Biochemist: The target is the molybdopterin synthase sulfur carrier subunit: MQQSIQIKIESFGAIEKLLPQNLSIVCPANILVKDVLDQIVTLHPECTQAMEKCACAIEDNVITRQSALNQPCTLVLLSPVAGG

The starting nanobody, numbered sequentially rather than by an antibody scheme: QVQLVESGGALVQPGGSLRLSCAASGFISNILLMNWYRQAPGKEREWVAGIVVGSGSTRYEDSVKGRFTISRDDARNTVYLQMNSLKPEDTAVYYCAALVEDPDDPNTYYAYWGQGTQVTVSS

Here is the predicted structure of the unmutated complex.
């Protein structure tokens, strides 16, 4: 089996209220950002619409959902605040 | 701590049907949900369907709604994907995945994948 990496989730904006504060997923390396997000949405379906609007970032760099994650990291989800 | 074994992949003609199976073993008491993903040649892996253990709630990717059905056999800890009306674009390696809650930290989840089973839809 491939190496496992820990991905910590930090969320800001509208999605912040919808997810647990210290959410973390341990998964195989070379997982796509979109695969991580799909698991979060399956677990917390109430965040579906806010998740569709999120930008994703690692260490202040915006990344795409097709980006592969190969090292332990913190994935930052930046969602618009409601009314904004 | 969780092992997933897929089976049932085959070569089928367009319009045909297949049932995929995913047997879970190991420390299975904390499995929260099970998913099917697929990866077509030259493409990124994509989520196909998921089922939440306990509630039994299901979700499907739009392109498979009405054609694919995910189900779970509680007694055998096995998840199935019934695939009907198969199309050439359904050709992919299909992976079973499980998300497992850490018993000591309820905000940490472990994702496990099986090795995949090949589905080929071709005339």
């Amino acid at each position: 089996m491939q190496q496992s990496i820990q991905i910590k989730i930090e969320s800001f904006g509208a999605i912040e209220k919808l997810l647990p504060q210290n959410l973390s997923i341990v998964c195989p390396a070379n997982i796509l950002v979109k695969d991580v997000l799909d698991q979060i949405v399956t677990l917390h379906p109430e965040c579906t619409q806010a998740m569709e609007k999120c930008a994703c970032a690692i260490e202040d760099n915006v990344i795409t959902r097709q980006s592969a994650l190969n090292q332990p990291c913190t994935l930052v989800l930046l969602s618009p605040v409601a009314g904004g | 701590q969780v092992q997933l074994v897929e089976s049932g992949g085959a070569l089928v003609q367009p319009g045909g049907s297949l049932r995929l199976s995913c047997a879970a073993s190991g420390f299975i008491s904390n499995i929260l949900l099970m998913n099917w993903y697929r990866q077509a040649p030259g493409k990124e892996r994509e989520w196909v369907a998921g089922i939440v253990v306990g509630s039994g709630s299901t979700r499907y990717e739009d392109s498979v709604k009405g054609r694919f059905t995910i189900s779970r056999d509680d007694a055998r800890n096995t998840v199935y994907l019934q695939m009907n009306s198969l199309k050439p674009e359904d050709t992919a390696v299909y992976y079973c995945a499980a998300l497992v809650e850490d018993p000591d930290d309820p905000n940490t989840y472990y994702a496990y994948w099986g090795q995949g089973t090949q589905v080929t839809v071709s005339s």

Every structure and binding outcome here is computed, not measured.

The first design combines N35R and L99V. Binder N35 grazes target T42, and binder L99 rests against target Q39 and L43. Keep it or drop it?

Structural biologist: Drop it; predicted binding suffers, so the start remains our reference. No reliable pose emerges to show which substitution is responsible.

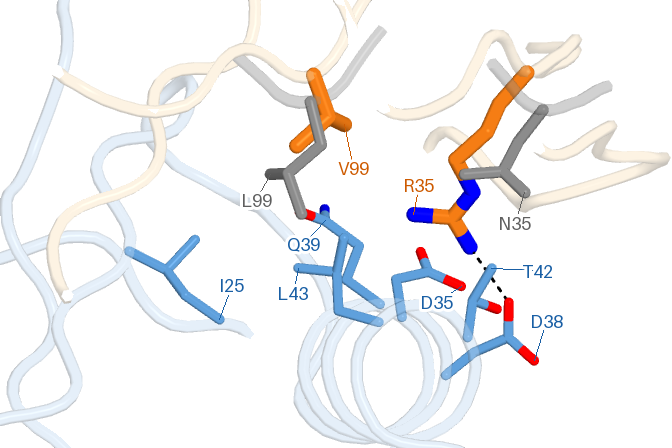
N35R and L99V near target Q39, T42 and L43, with old side chains gray, new ones orange and target residues blue. These views use one predicted model apiece and draw its polar contacts as dashes; a bond that most other predictions lack is treated as absent in the text.

Biochemist: Binder R59 hydrogen-bonds to target T42, while binder N107 touches target N22 and pairs backbones with target S24. Where does R59S with N107T stand?

Structural biologist: Behind the reference in predicted binding. The complex is too uncertain to explain why.

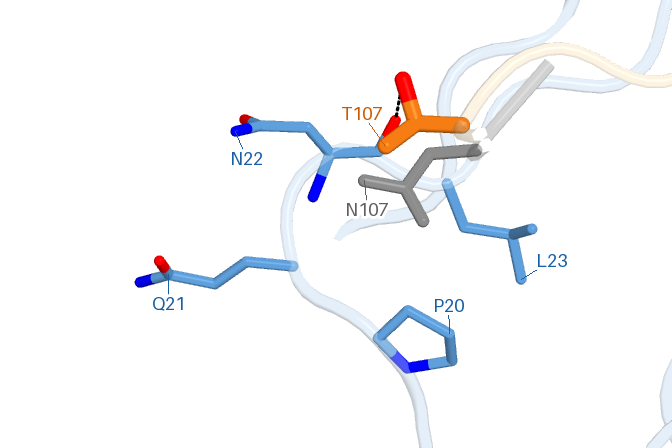
N107T beside target Q21, N22 and L23.

Biochemist: Verdict on N35T, at the position that grazes target T42?

Structural biologist: Predicted to be about neutral, so the reference stays. The threonine brushes target Q39 and binder V52 gains contact with target T42, apparently to little effect.

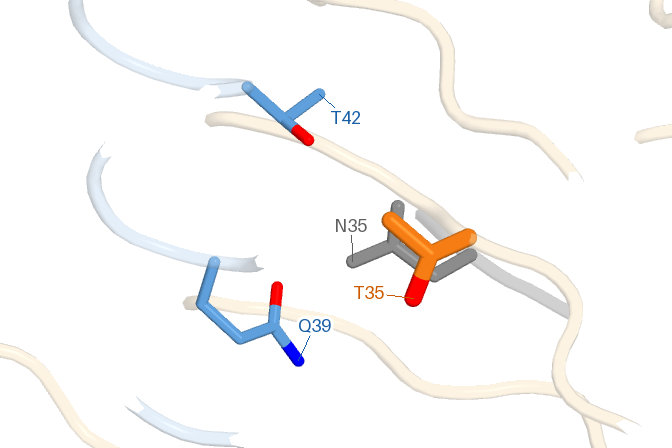
N35T beside target Q39 and T42.

Biochemist: Consider A111L. The alanine pairs backbones with target V26 and touches target C27. Does this raise, lower or preserve binding?

Structural biologist: It raises predicted binding greatly and becomes the reference. Leucine keeps both contacts and reaches target Q39, which also gains hydrogen bonds from binder N35 and Y37. The longer side chain probably fills a gap and helps position that glutamine.

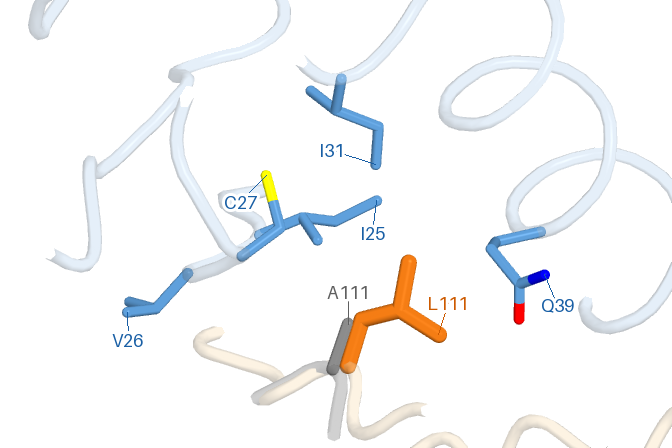
A111L among target V26, C27 and Q39.

Biochemist: Binder R59 now lies against target V41. With R59F, would the binder hold on more firmly?

Structural biologist: No, far less firmly, by prediction. Phenylalanine contacts target T42 instead, where a rigid, bulky ring may fit poorly.

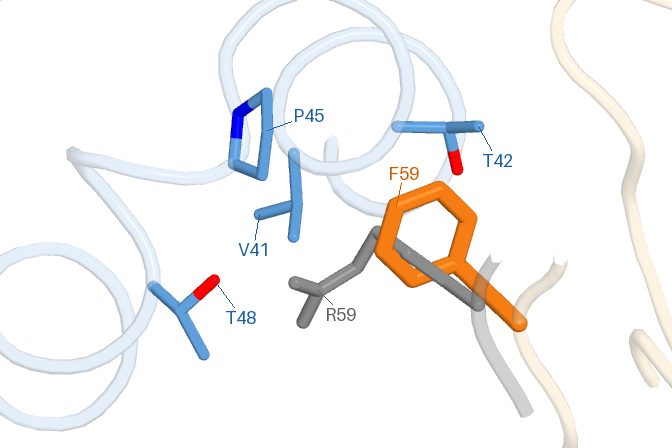
R59F near target V41 and T42.

Biochemist: Binder Y110 rests on target V26; binder L111 bonds to that residue's backbone and touches target C27 and Q39. Does Y110L with L111Y weaken the interaction?

Structural biologist: Yes, the predicted interaction weakens sharply, with no dependable pose. Tyrosine may be too large at 111, but the two substitutions cannot be separated.

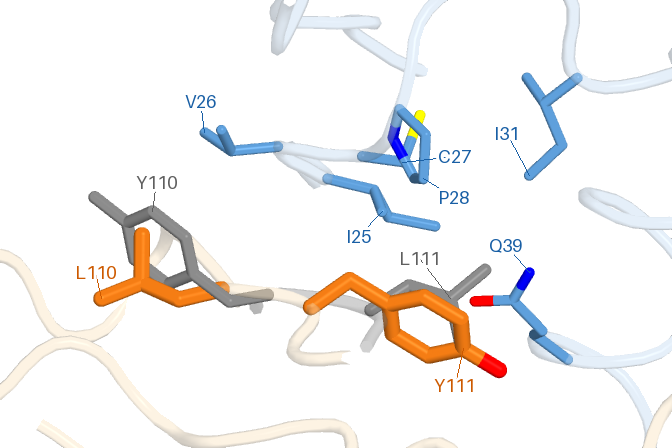
Y110L and L111Y near target V26, C27 and Q39.

Biochemist: L111T alone replaces that same leucine beside target C27 and Q39. Keep or drop?

Structural biologist: Drop it; computed binding suffers badly. Threonine retains the backbone bond and the target C27 contact, and hydrogen-bonds to target Q39, but binder N35 loses its own bond to that glutamine. A short, branched side chain probably fills this space less well.

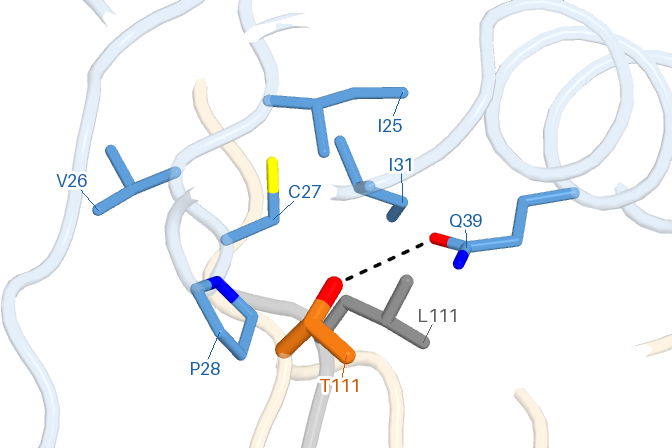
L111T beside target V26, C27 and Q39.

Biochemist: Where does R59S alone stand, replacing the arginine against target V41?

Structural biologist: Ahead in predicted binding, making it the new reference. Serine only skims target T42, and binder Y37 gains a hydrogen bond to target D38. Less bulk may let the binder settle better. This casts suspicion on N107T in the earlier pair, though that background was different.

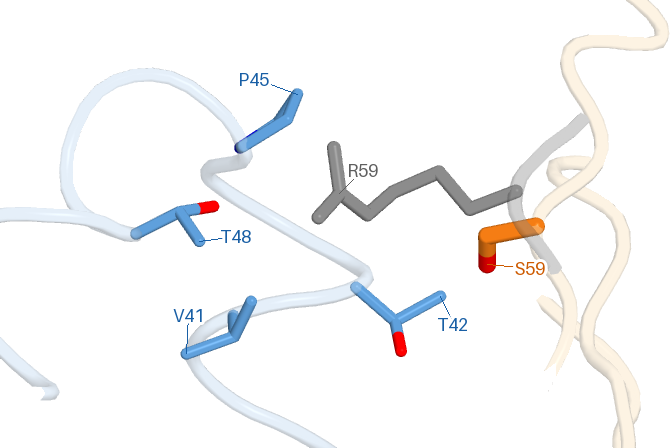
R59S near target V41 and T42.

Biochemist: Binder L33, in CDR1, sits against target T42 and L43. Verdict on L33S?

Structural biologist: Beneficial in the prediction, and carried forward. Serine makes only glancing contact with target Q39, T42 and L43, but binder N35 and V52 now press against target T42, with N35 also hydrogen-bonding to it. The smaller residue seems to let its neighbours approach the helix.

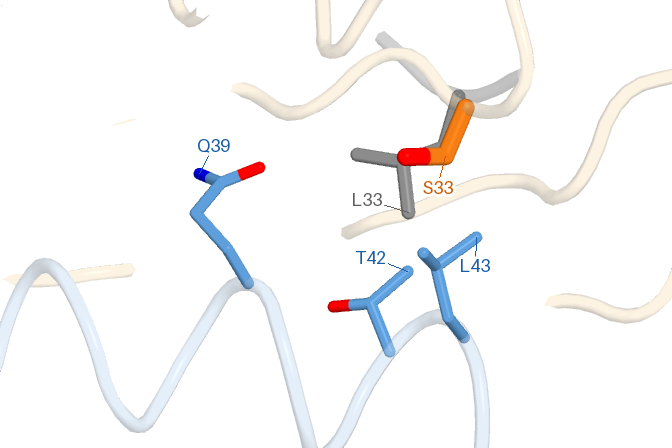
L33S facing target Q39, T42 and L43.

Biochemist: Consider L99F, in CDR3, where the leucine currently touches target L43. Does binding rise, fall or hold?

Structural biologist: Predicted binding falls steeply. The ring reaches target I25, Q39 and L43, but binder Y37 loses its contacts with target D38, and binder N35 its packing against target T42. The added bulk may push those neighbours away.

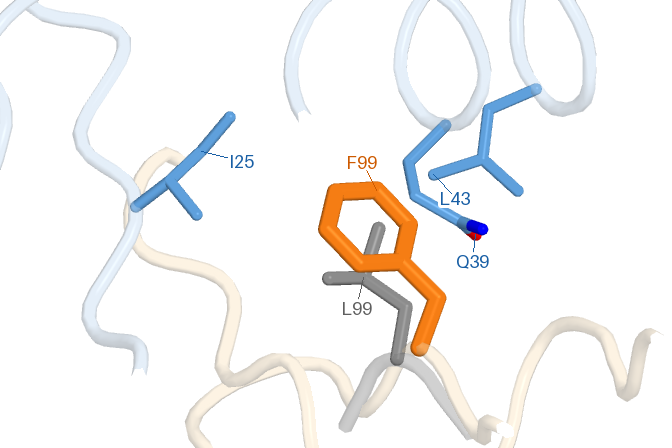
L99F among target I25, Q39 and L43.

Biochemist: Binder Y109 nestles against target L23, I25 and L43 and pairs backbones with target S24 and V26. Would Y109F give a firmer hold?

Structural biologist: No, a much weaker one is predicted. The backbone bonds survive, but the target I25 contact goes, as do binder Y37's contacts with target D35 and binder N35's packing on target T42. The hydroxyl has no identified bonding partner, so the contacts don't fully explain its importance.

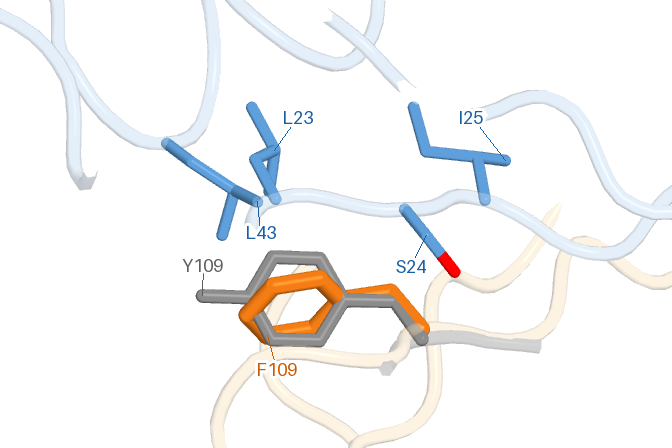
Y109F among target L23, I25 and L43.

Biochemist: Binder G50, in CDR2, just brushes target T42. Does G50D weaken the interaction?

Structural biologist: Yes, modelled binding weakens greatly. Aspartate hydrogen-bonds to target T42, but binder N35 loses its bonds to target Q39 and T42, and binder L32 leaves target L43. The new carboxylate probably disrupts a more valuable arrangement.

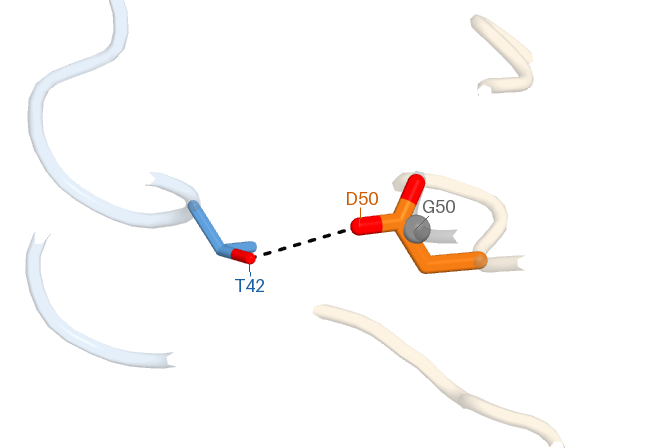
G50D beside target T42.

Biochemist: Binder N107 touches target N22, binder L111 touches target C27 and Q39, and both bond to the target strand's backbone. Would you keep or drop N107S with L111N?

Structural biologist: Keep it as the reference; predicted binding improves. Serine preserves the contacts at 107. Asparagine at 111 keeps the strand contacts and hydrogen-bonds to target Q39, against which binder N35 and Y37 now pack. Binder N35 gives up its bond to that glutamine, and binder Y37 its contacts with target D38. An amide shaped like leucine may suit this spot, but neither substitution can take sole credit.

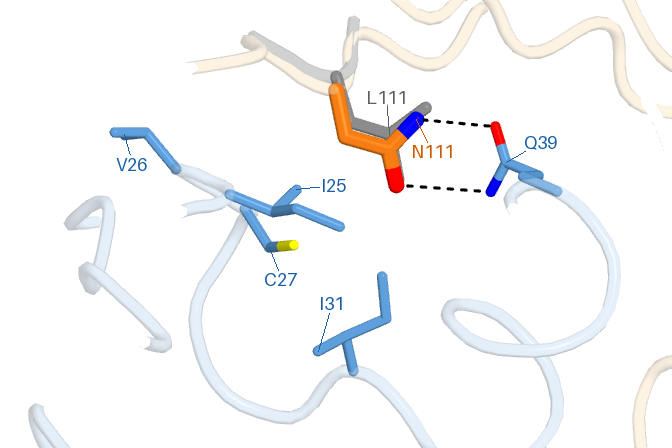
L111N beside target V26, C27 and Q39.

Biochemist: Binder S59 skims target T42, and binder A98 skims target Q39. Where does S59I with A98L stand?

Structural biologist: Far behind the reference, as computed. Isoleucine presses on target T42, leucine still hardly reaches target Q39, and binder Y37 gains a bond to that glutamine. Hydrophobic bulk at 59 may be unwelcome, as with phenylalanine, though A98L could also be responsible.

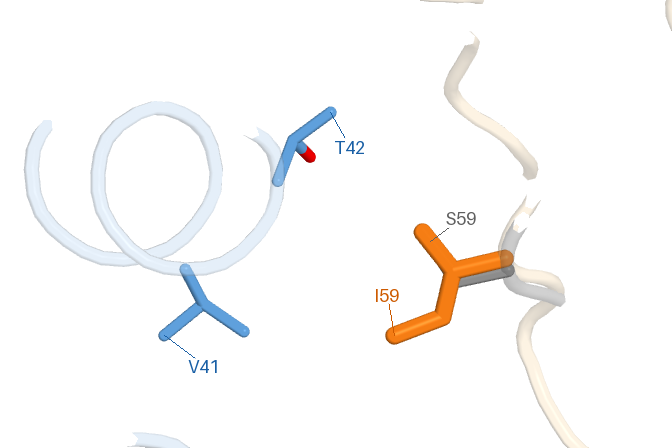
S59I near target V41 and T42.

Biochemist: Binder L99 now rests against target Q39. Verdict on L99R?

Structural biologist: Strongly detrimental to predicted binding, with no trustworthy pose. A long, charged side chain is probably hard to accommodate near the hydrophobic target I25 and L43.

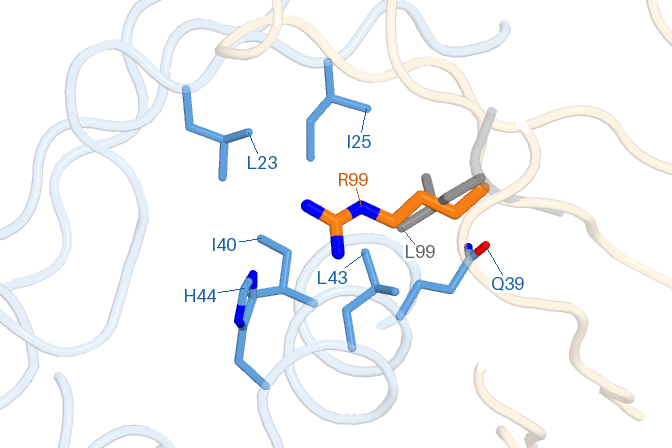
L99R laid onto the earlier design's pose, near target I25, Q39 and L43.

Biochemist: Consider G50L with V52L. The glycine grazes target T42, and the valine contacts target T42 and L43. Is binding raised, lowered or preserved?

Structural biologist: Greatly lowered, the prediction says. Both add bulk facing the helix, so crowding is plausible, but there is no reliable structure to confirm it.

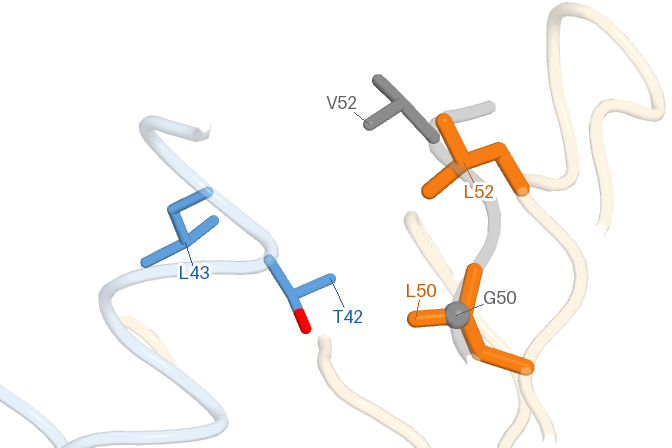
G50L and V52L facing target T42 and L43.

Biochemist: Binder S33 lightly touches target T42 and L43. Would S33V hold the target more firmly?

Structural biologist: No, it is expected to hold less firmly. Valine packs against both residues, while binder V52 loses target L43. Like the original leucine, it may obstruct its neighbours.

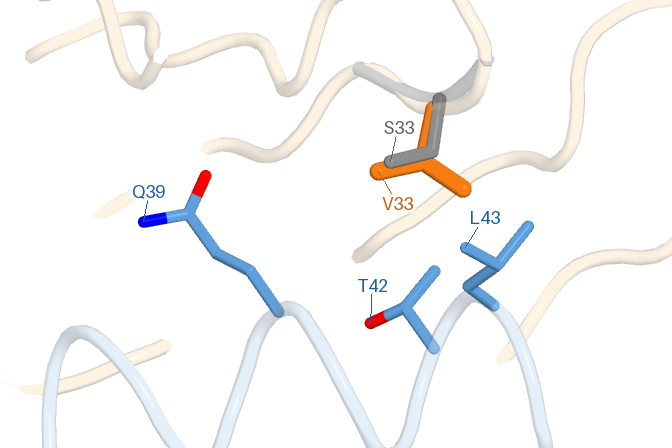
S33V facing target Q39, T42 and L43.

Biochemist: Y109N replaces the ring lying against target L23, I25 and L43. Does it weaken the interaction?

Structural biologist: Yes, severely in the prediction. The backbone bonds remain and binder T108 gains a hydrogen bond to target S24, but the ring's packing vanishes, along with that of binder N35 on target Q39 and binder V52 on target L43. Backbone pairing apparently cannot make up for leaving this hydrophobic patch uncovered.

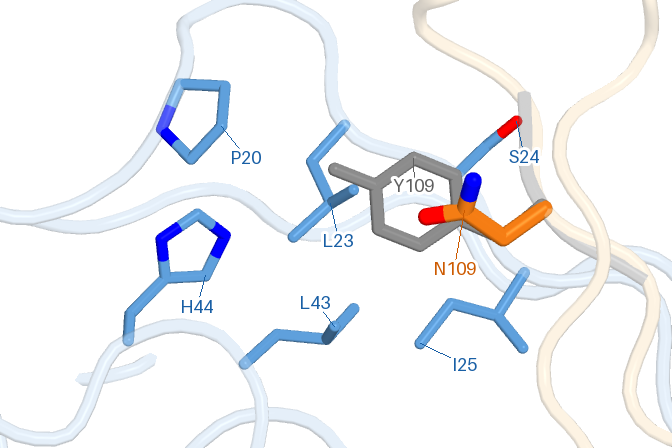
Y109N among target L23, S24, I25 and L43.

Biochemist: S33G removes the side chain that skims target T42 and L43. Keep or drop?

Structural biologist: Drop it; predicted binding suffers heavily, and the pose is uncertain. Glycine may make CDR1 too flexible, which would explain why smallness alone is not enough.

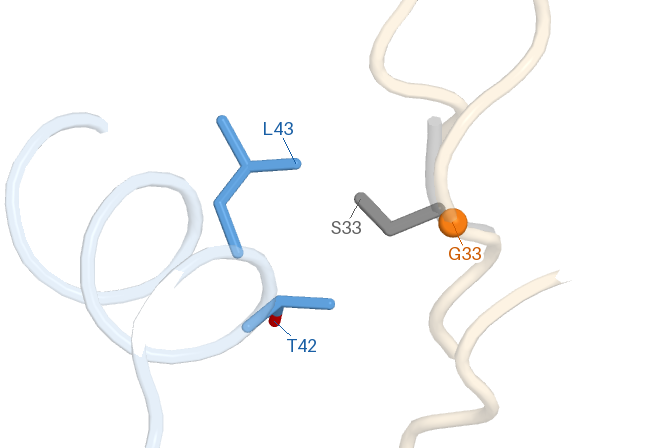
S33G facing target T42 and L43.

Biochemist: Which design is best overall?

Structural biologist: The one carrying L33S, R59S, N107S and A111N relative to the start. It is predicted to bind far better than the start, with a confidently modelled interface: QVQLVESGGALVQPGGSLRLSCAASGFISNILSMNWYRQAPGKEREWVAGIVVGSGSTSYEDSVKGRFTISRDDARNTVYLQMNSLKPEDTAVYYCAALVEDPDDPSTYYNYWGQGTQVTVSS

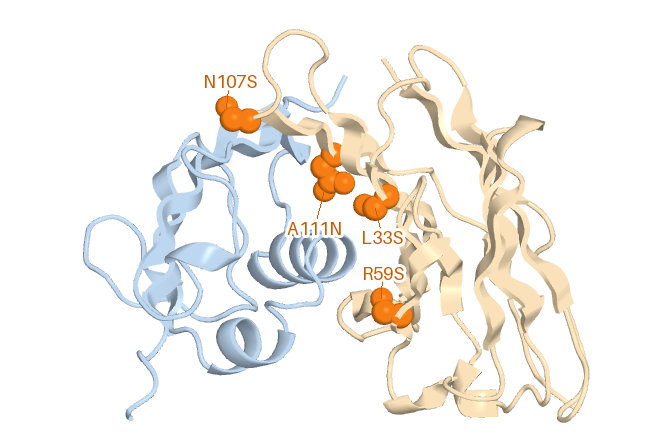
The final complex, with the target pale blue, the binder pale orange and side chains that differ from the start as orange spheres.

Biochemist: What does this target want from a binder?

Structural biologist: The predictions favor a CDR3 that pairs with the target strand at S24 and V26 through the backbones of binder positions 107, 109 and 111. Position 109 wants tyrosine over target L23, I25 and L43; even phenylalanine falls well short. Position 111 does best reaching target Q39 with leucine, or with asparagine when paired with serine at 107, rather than with alanine or threonine. Binder Y110 and W113 add packing on target V26, P28 and I31.

Along the target helix, binder N35, Y37, W47, V52 and L99 supply much of the contact, and binder R45 forms a salt bridge with target D35. The predictions favor leaving these residues room, with serine at binder positions 33 and 59, glycine at 50 and leucine retained at 99. They disfavor extra bulk or charge at 50 and 99, large hydrophobic residues at 59, and glycine at 33. On this face, a new contact often comes at a neighbour's expense.